# Study questions: a nanobody against a NarL/FixJ-family regulator

One glutamate stands out on this target: three side chains of the starting nanobody reach for it at once. The target is a DNA-binding response regulator of the NarL/FixJ family from Nocardioides, possibly just one domain of it. Such proteins typically bind DNA through a helix-turn-helix.

Everything here, structures and outcomes alike, is computed; no assay has tested any of it.

Target: MATATIPAQPIQLTRTPEPATVPGRREVKLTPREADVLTLLAMGRSNAEIAEELFVSICTVKSHVRRLLTKMNRRDRLQLVVTAYTSGFMGERAVAPRPQHACHCAA

Starting nanobody: QVQLQESGGGLVQPGGSLRLSCAASGSDFIFHRMGWYRQAPGKQRELVAAIYLFGSTNYADSVKGRFTISRDNAKNTVYLQMNSLKPEDTAVYYCTARDLYTRRTYWGQGTQVTVSS

Here is the predicted structure of the unmutated complex.
Amino acid sequence: MATATIPAQPIQLTRTPEPATVPGRREVKLTPREADVLTLLAMGRSNAEIAEELFVSICTVKSHVRRLLTKMNRRDRLQLVVTAYTSGFMGERAVAPRPQHACHCAA
Amino acid sequence: QVQLQESGGGLVQPGGSLRLSCAASGSDFIFHRMGWYRQAPGKQRELVAAIYLFGSTNYADSVKGRFTISRDNAKNTVYLQMNSLKPEDTAVYYCTARDLYTRRTYWGQGTQVTVSS
């Protein structure tokens, strides 16, 4: 008997206190600090780099990452990043471009 | 490129208030950490306040409870409300925008704040 693979529950992430309402999606509200951490995660920053950018300790960043995993019902950091892009949290221009205009085209 | 225009500086008596404004243009404001630094004569430039896109903030201990940073993303503007001003707050205040993708920091030209009786 084949078991059906259950896809990750679609979620809608709110960047601000004013959530967008989309029928049929589970809403996940992020605090301002959690939203900042998720943004930097999605940009490829390490916990140390996030701590530096937010003027907080690495321990504080780790706590926020743990909360994000729980709130978004995700198992690891990569899944957080994927969700940030697929949910639209990062927006259109948030597709993580390579460093600005450094086109290293292996043609 | 981000262009930053500060305004609202001036002379004020101790205990008074000022509101600094910084209008940003030329780039996507949404992915910038905004902030205010200050530099008094003969001293190193120091962080006063920082605000992220989603409203989280950090303040220097010397200004906590007296200064409030805020941002209006629709106007691409960041503000610093300075209350209970002291002579020690006298400095040139610089608006900053840090591009979180490139980690490049842009600086305004600065606005003078003088607290004197």
């Amino acid at each position: 008997m084949a078991t059906a693979t259950i896809p990750a529950q679609p979620i809608q992430l709110t960047r601000t206190p004013e959530p967008a309402t989309v029928p049929g999606r589970r809403e996940v509200k992020l605090t301002p600090r959690e939203a900042d951490v998720l943004t930097l995660l999605a940009m490829g920053r390490s916990n140390a780099e996030i701590a530096e950018e937010l003027f907080v300790s690495i321990c504080t960043v780790k706590s926020h990452v743990r909360r994000l995993l729980t709130k978004m019902n995700r198992r690891d950091r990569l899944q957080l990043v994927v969700t940030a892009y697929t949910s639209g949290f990062m927006g259109e221009r948030a597709v993580a471009p390579r460093p600005q205009h450094a086109c290293h085209c292996a043609a | 490129q981000v262009q930053l225009q500060e305004s609202g500086g001036g002379l004020v008596q101790p205990g008074g208030s000022l509101r600094l404004s910084c209008a940003a243009s030329g780039s996507d404001f949404i992915f910038h950490r905004m902030g205010w630094y200050r530099q008094a004569p003969g001293k190193q430039r120091e962080l006063v306040a920082a605000i992220y896109l989603f409203g989280s903030t950090n303040y220097a201990d010397s200004v906590k409870g007296r200064f409030t940073i805020s941002r209006d993303n629709a106007k691409n503007t960041v503000y610093l409300q300075m209350n209970s001003l002291k002579p020690e707050d006298t400095a040139v205040y610089y608006c900053t925008a840090r591009d979180l993708y490139t980690r490049r920091t842009y600086w305004g030209q600065g606005t003078q704040v003088t607290v004197s009786s």

Residues are numbered sequentially along each chain, so the nanobody numbers follow no antibody scheme. The glutamate is the target's E53. In the starting model, the binder's R33 (CDR1) and R98 (CDR3) form salt bridges with it, and Y52 (CDR2) packs against it. Nearby, the target offers more acid (D36, E49, E52), greasy surface (L40, M43, L54, F55, F89) and several arginines (R15, R33, R45, R93). Both chains have an R33, an R45 and an R98, so check the owner each time.

Each question compares a variant with the working design, the best so far. At first, that is the starting nanobody. Try to answer before reading on.

## R103N

Would R103N, in CDR3, tighten or loosen the grip on the target?

Prediction: Loosen it. The working design stays as it is. Before the edit, the binder's R103 forms a salt bridge with the target's E49 and lies along the target's R45, a neighbour of like charge. The model does not place N103 dependably, so its new contacts are unknown. A likely reason for the loss is that asparagine has no charge with which to pair with E49.

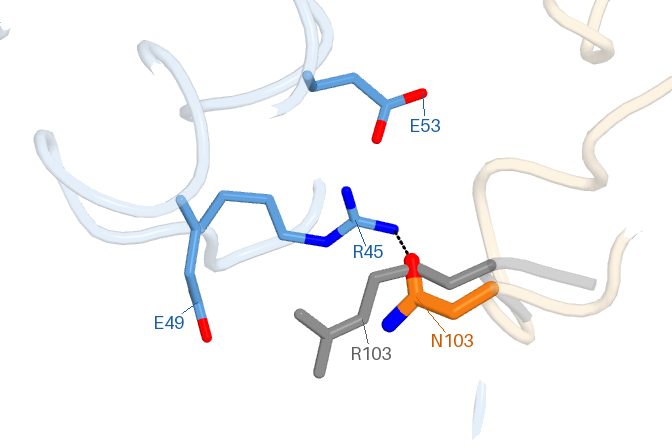
Close-up of R103N, with the old side chain gray, the new one orange and the target's R45, E49 and E53 blue. These views use one predicted model apiece and draw its polar contacts as dashes; some don't hold up in repeat predictions, and the text doesn't count them.

## R98H

Does R98H, also in CDR3, make this binder a weaker binder of the target?

Prediction: Yes, weaker. The edit is not carried forward. The binder's R98 packs against the target's E53 and pairs with it in a salt bridge. Where H98 would settle is unclear from the model. Histidine is shorter than arginine and often uncharged, so it is probably a poorer partner for a glutamate.

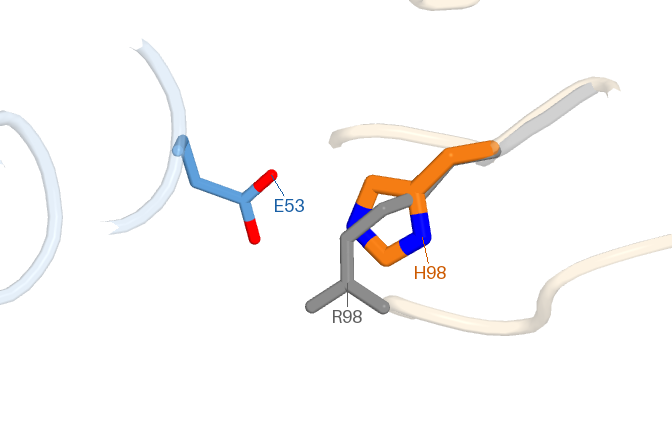
Close-up of R98H, laid onto the earlier design's pose, with the target's E53.

## R33L

Explain what R33L, in CDR1, does to the binding of the binder.

Prediction: It enhances binding, and L33 joins the working design. This may surprise, because R33 gives up a salt bridge and a hydrogen bond to the target's E53, along with packing on F55. L33 makes only light contact with those two residues.

Other contacts shift too. The binder's H32 now packs on the target's L40, and the backbones of L53 and F54 hydrogen-bond to D36. N58 loses its packing on F55, and Y101 its backbone hydrogen bond to R45. The gains may outweigh the losses, but the contacts do not fully explain the improvement.

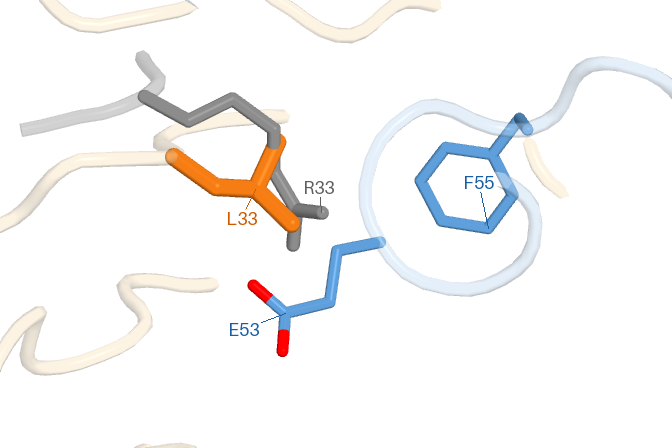
Close-up of R33L, with the target's E53 and F55.

## S56A

Does S56A, in CDR2, disrupt the binder's association with the target?

Prediction: Yes, association is disrupted, and S56 stays. In the working design, S56 packs on the target's P32 and R33, and its side chain hydrogen-bonds to R33 and D36. Its backbone makes a further bond to D36. A56 only grazes these residues, and the neighbouring L53 loses its own backbone bond to D36. The probable cause is the missing hydroxyl: alanine's side chain cannot hydrogen-bond.

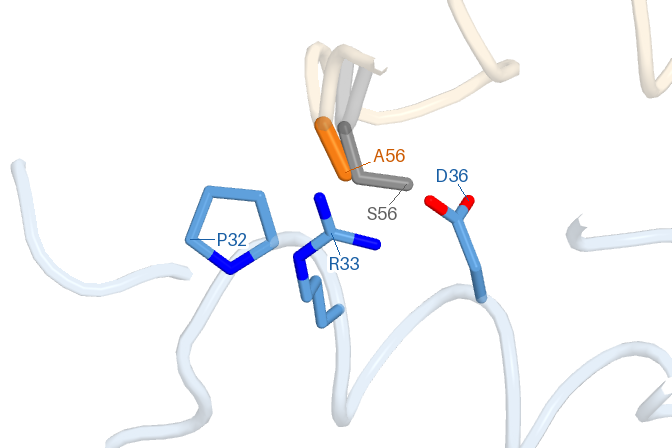
Close-up of S56A, with the target's P32, R33 and D36.

## L100Y

Would L100Y, in CDR3, tighten or loosen the grip on the target?

Prediction: Loosen it, by a wide margin. The working design keeps L100, which packs on the target's T39 and M43 while its backbone hydrogen-bonds to R45. The model gives no trustworthy position for Y100. Tyrosine is larger than leucine and carries a polar hydroxyl, so it may fit poorly in a place that leucine fills, though the contacts cannot confirm this.

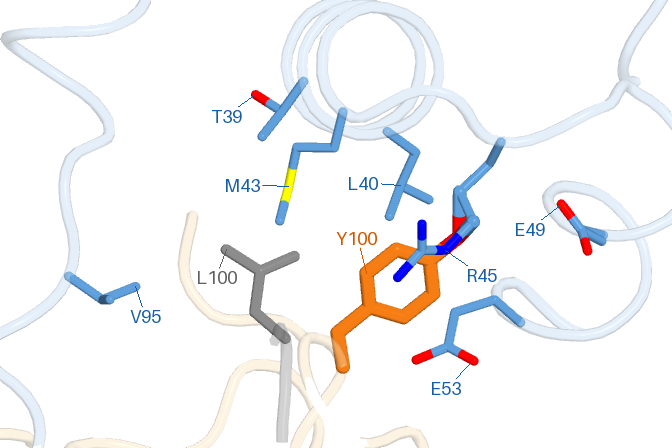
Close-up of L100Y, with the target's T39, L40, M43, R45, E49, E53 and V95.

## Y52N + R103L

Does Y52N + R103L, one edit in CDR2 and one in CDR3, make this binder a weaker binder of the target?

Prediction: Yes, much weaker, and neither edit is kept. The binder's Y52 packs on the target's D36, E53 and L54, and its side chain hydrogen-bonds to the backbone of E53. R103 packs on R45 and E49 and forms salt bridges with E49 and E53. Neither new side chain is placed with confidence. Together the edits remove an aromatic ring and a positive charge, which plausibly hurts, but this variant cannot divide the blame.

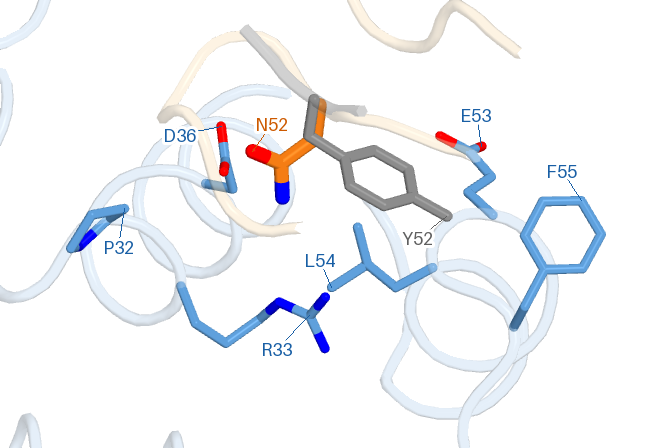
Close-up of Y52N, laid onto the earlier design's pose, with the target's P32, R33, D36, E53, L54 and F55.

## F54H

Explain what F54H, in CDR2, does to the binding of the binder.

Prediction: It enhances binding strongly, and H54 enters the working design. F54 packs on the target's R15, P32, A35, D36, F89 and R93, with backbone hydrogen bonds to R15 and D36. H54 gives up the packing on P32 and R93 but keeps the rest, along with the backbone bond to D36. Its side chain adds hydrogen bonds to R15 and T39. Elsewhere, the binder's R98 gains a salt bridge with E52. Histidine probably suits this mixed surface because it can both pack and hydrogen-bond, whereas phenylalanine's side chain only packs.

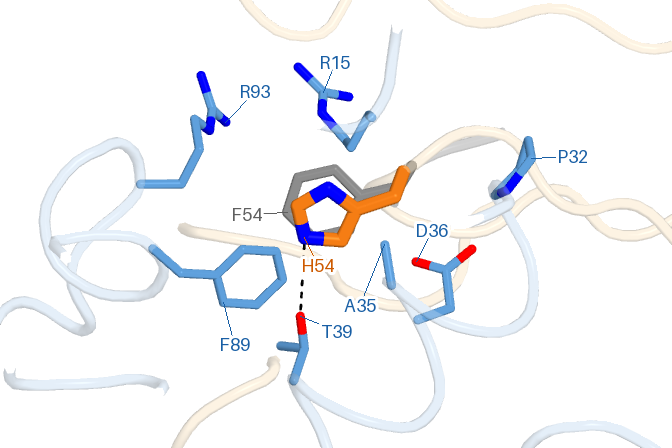
Close-up of F54H, with the target's R15, P32, A35, D36, T39, F89 and R93.

## I30N

Does I30N, in CDR1, disrupt the binder's association with the target?

Prediction: No, association is essentially unaffected, and the working design keeps I30. That isoleucine only brushes the target's R93, A94 and V95. N30 is just as loosely engaged, touching R93 and V95. With so little contact to begin with, a change from greasy to polar probably has little to act on.

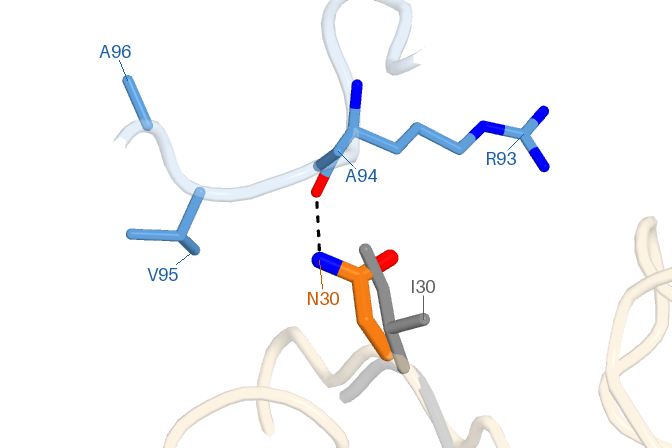
Close-up of I30N, with the target's R93, A94, V95 and A96.

## H32L

Would H32L, in CDR1, tighten or loosen the grip on the target?

Prediction: Loosen it, severely. H32 stays in the working design, where it packs on the target's L40 and E53 and hydrogen-bonds to E53. L32 keeps no lasting contact with the target. Two other links also go: the binder's S56 loses its hydrogen bond to R33, and R98 its salt bridge with E52. Leucine's side chain cannot hydrogen-bond to the glutamate, which may be where the trouble starts.

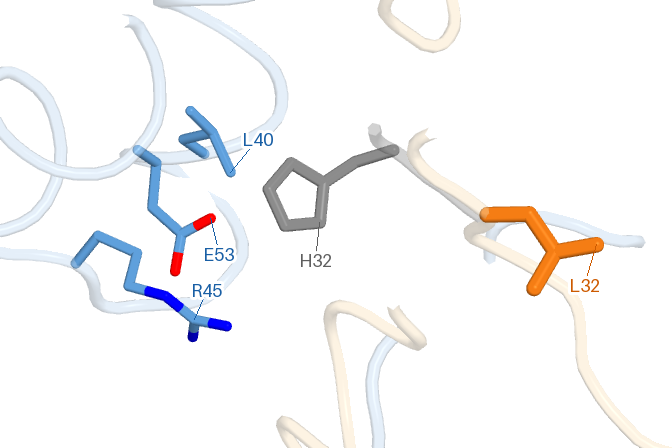
Close-up of H32L, with the target's L40, R45 and E53.

## T57M

Does T57M, in CDR2, make this binder a weaker binder of the target?

Prediction: No, binding is about unchanged, and the edit is not adopted. The binder's T57 hydrogen-bonds to the target's R33 through its backbone, and M57 does the same. Since the contact does not come from the side chain, exchanging threonine for methionine probably matters little here.

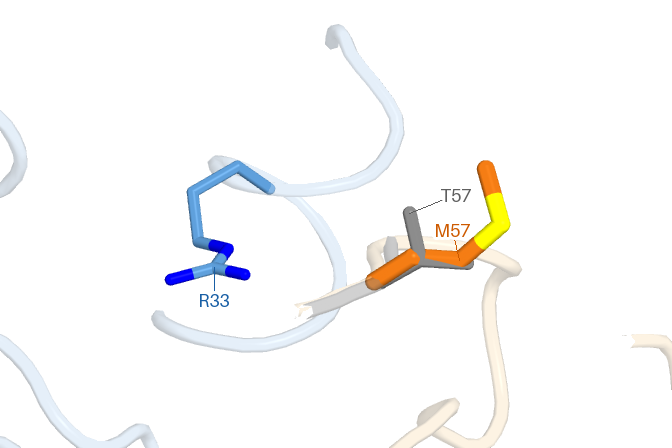
Close-up of T57M, with the target's R33.

## F29S + H54R

Explain what F29S + H54R, in CDR1 and CDR2, does to the binding of the binder.

Prediction: It enhances binding, and both edits are carried forward. Position 29 has no steady contact with the target before or after, so the visible changes are at 54. R54 drops H54's contacts with the target's R15. It still packs on A35, D36 and F89, still hydrogen-bonds to T39, and keeps the backbone bond to D36. Its side chain also gains a hydrogen bond to the backbone of F89. A positive charge beside the acidic D36 is plausibly welcome, but with two edits made together, the improvement cannot be assigned to either.

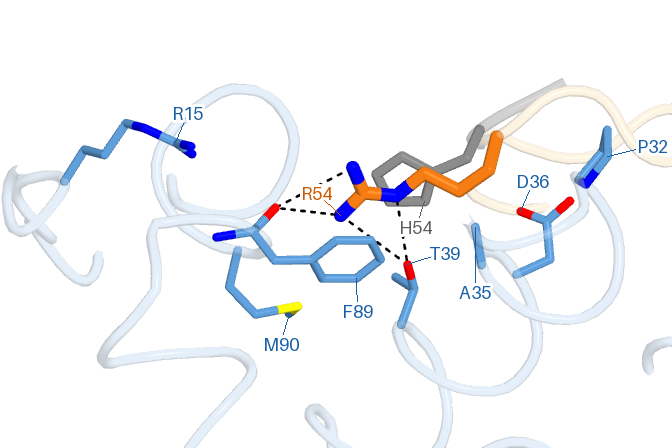
Close-up of H54R, with the target's R15, P32, A35, D36, T39, F89 and M90.

## N58Y + T102E

Does N58Y + T102E, in CDR2 and CDR3, disrupt the binder's association with the target?

Prediction: Yes, association is disrupted, and the working design keeps N58 and T102. The side chain of N58 hydrogen-bonds to the target's R33 and to the backbone of L54. Y58 packs on F55 instead. Position 102 lacks steady target contact either way. Ring packing may be a poor exchange for the lost hydrogen bonds, though a share of the harm from T102E cannot be excluded.

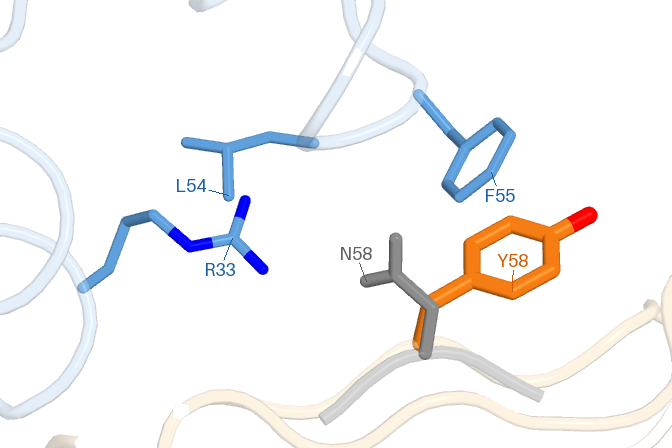
Close-up of N58Y, with the target's R33, L54 and F55.

## G55W + L100N

Would G55W + L100N, in CDR2 and CDR3, tighten or loosen the grip on the target?

Prediction: Loosen it, by a large amount. The working design is unchanged. G55 scarcely meets the target's P32 and D36, while W55 packs on R15. At position 100, the backbone bond to R45 and the packing on M43 survive, but the packing on T39 is lost. The whole pose shifts: the binder's N58 now packs on F55, and H32 loses both its packing on E53 and its hydrogen bond to it. A bulky tryptophan in place of glycine could force such a shift, but the polar N100 may contribute as well.

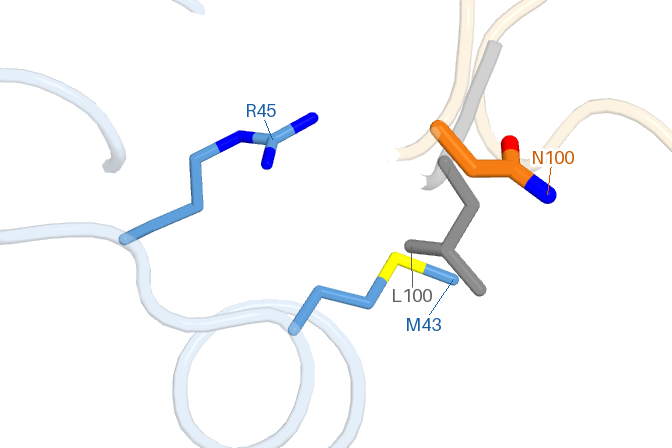
Close-up of L100N, with the old binder laid onto the new pose and the target's M43 and R45.

## I30W

Does I30W, in CDR1, make this binder a weaker binder of the target?

Prediction: Yes, weaker, so I30 remains. In the current working design, I30 has no steady contact with the target. W30 does find one, packing on R93, but the binder's R98 loses its salt bridge with E53. The new contact probably does not repay the loss of that charge pair.

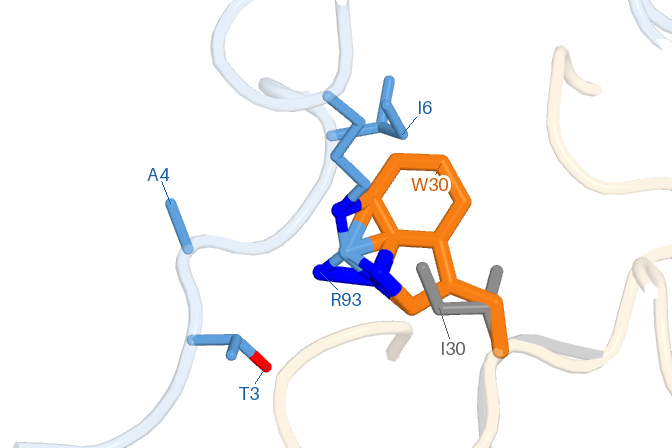
Close-up of I30W, with the old binder laid onto the new pose and the target's T3, A4, I6 and R93.

## L53V + S56K

Explain what L53V + S56K, both in CDR2, does to the binding of the binder.

Prediction: It impairs binding badly, and neither edit is retained. L53 hydrogen-bonds to the target's D36 through its backbone. S56 packs on P32 and R33 and hydrogen-bonds to R33 and D36. The model is unsure where V53 and K56 go. Lysine brings a positive charge close to the target's R33, a likely source of repulsion, but the effects of the two edits cannot be separated.

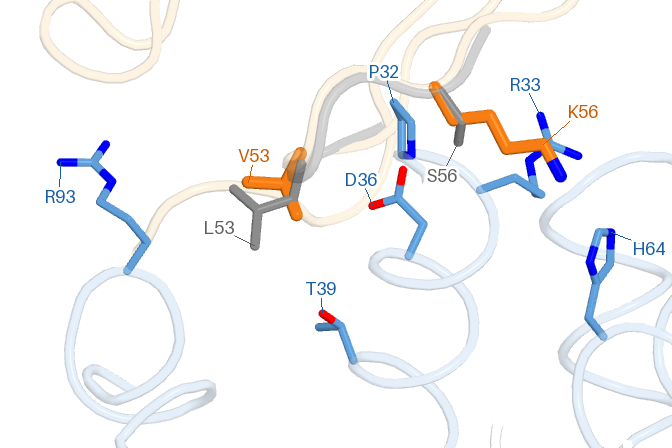
Close-up of S56K and L53V, laid onto the earlier design's pose, with the target's P32, R33, D36, T39, H64 and R93.

## N58R + L100S

Does N58R + L100S, in CDR2 and CDR3, disrupt the binder's association with the target?

Prediction: Yes, association is heavily disrupted, and the working design stands. R58 packs on the target's F55 but loses N58's hydrogen bonds to R33 and the backbone of L54. S100 keeps the backbone bond to R45 without the packing on T39 and M43.

The pose moves. R54 gains a backbone bond to R15, while L47 loses its packing on F55, and S56 and T57 lose their hydrogen bonds to R33. Small, polar serine probably cannot replace leucine's greasy contact, but N58R may do harm too.

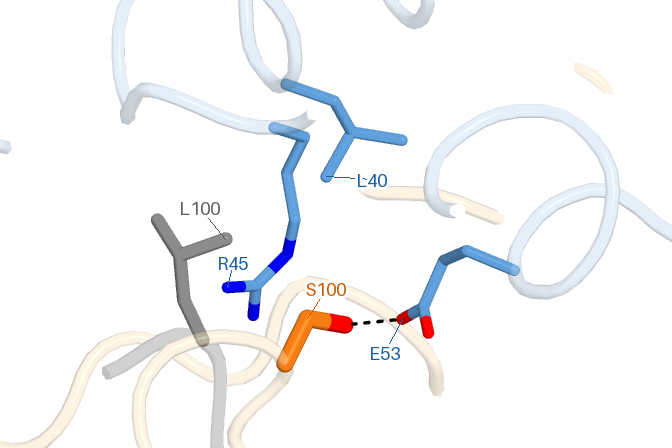
Close-up of L100S, with the old binder laid onto the new pose and the target's L40, R45 and E53.

## Y52R + Y101V

Would Y52R + Y101V, in CDR2 and CDR3, tighten or loosen the grip on the target?

Prediction: Loosen it, by a wide margin; both tyrosines stay. R52 still packs on the target's D36 and L54 and hydrogen-bonds to the backbone of E53, but no longer packs on E53. Y101 packs on M43, whereas V101 makes only slight contact with M43 and V95. Elsewhere, S56 and N58 lose their hydrogen bonds to R33, N58 packs on F55, and R54 gains a backbone bond to R15. Valine's smaller side chain offers less surface to M43, a possible part of the cause, but the edits are not tested apart.

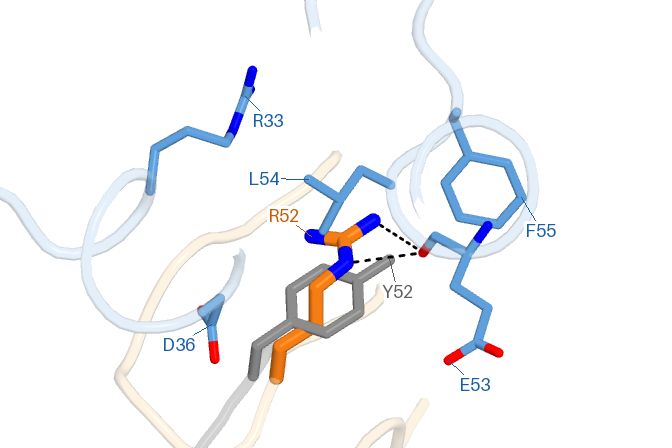
Close-up of Y52R, with the target's R33, D36, E53, L54 and F55.

## R98H on the current working design

Does R98H make this binder a weaker binder of the target, now that positions 29, 33 and 54 have changed?

Prediction: Yes, weaker, and R98 stays. In this setting, the binder's R98 forms salt bridges with both E52 and E53. H98 is placed this time: it still packs on E53, but both salt bridges are gone. The loss of charge pairing is the likely reason, as it may be in the original setting.

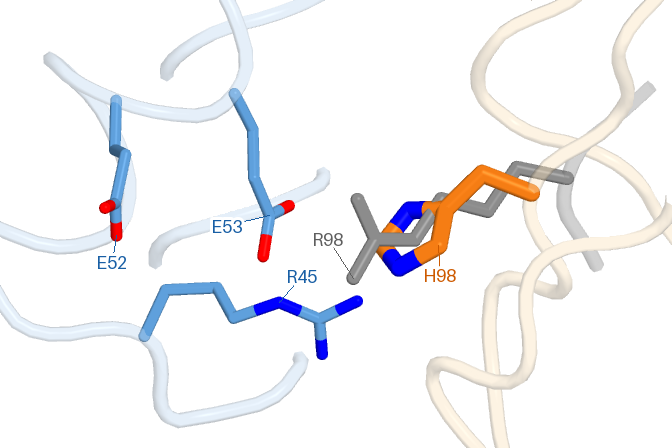
Close-up of R98H, with the target's R45, E52 and E53.

## The design that results

The overall best is the starting nanobody with F29S, R33L and F54R, position 54 having passed through histidine on the way. It is predicted to bind far better than the start, and its modelled interface is confident.

Final nanobody: QVQLQESGGGLVQPGGSLRLSCAASGSDSIFHLMGWYRQAPGKQRELVAAIYLRGSTNYADSVKGRFTISRDNAKNTVYLQMNSLKPEDTAVYYCTARDLYTRRTYWGQGTQVTVSS

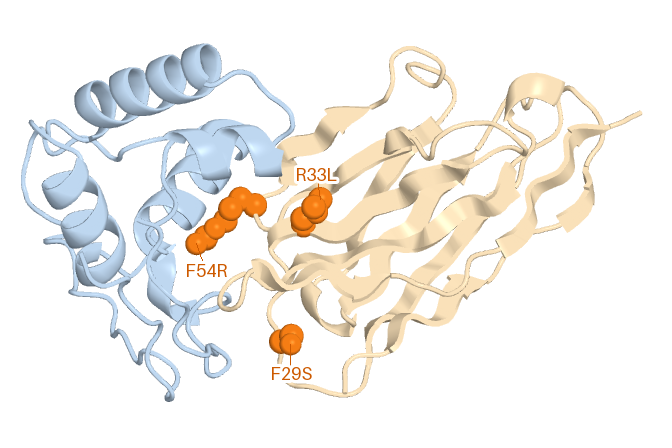
The whole final complex, with the target pale blue, the binder pale orange and the side chains that differ from the start shown as orange spheres.

## What this target wants from a binder

The predictions favor positive charge in CDR3 facing the target's acidic patch. R98 pairs with E52 and E53, and histidine there is predicted to be worse in both settings. R103 pairs with E49; asparagine alone weakens the prediction, and leucine also fails, though alongside another edit. Charge is not welcome everywhere, however: at position 33, leucine is preferred to arginine, for reasons the contacts only partly show.

Position 100 calls for leucine, packed on T39 and M43. Tyrosine alone is much worse, and asparagine and serine fail in combinations. Y101 and Y52 appear to be worth keeping for their packing, but both were changed only alongside other edits, so that advice is tentative.

In CDR1, H32 should stay, since it both packs and hydrogen-bonds at E53. In CDR2, position 54 favors a side chain that can pack near D36 and F89 and also hydrogen-bond: histidine improves on phenylalanine, and the variant carrying arginine improves again, though F29S came with it. S56 suits its place as a small hydroxyl residue between R33 and D36. N58 looks best left as asparagine, though both replacements came with partners.

Positions 30 and 57 tolerate some change, but tryptophan at 30 is predicted to hurt. The general caution is to avoid trading an established charge pair or hydrogen bond for new packing at the edge, and to avoid bulk that may shift the pose.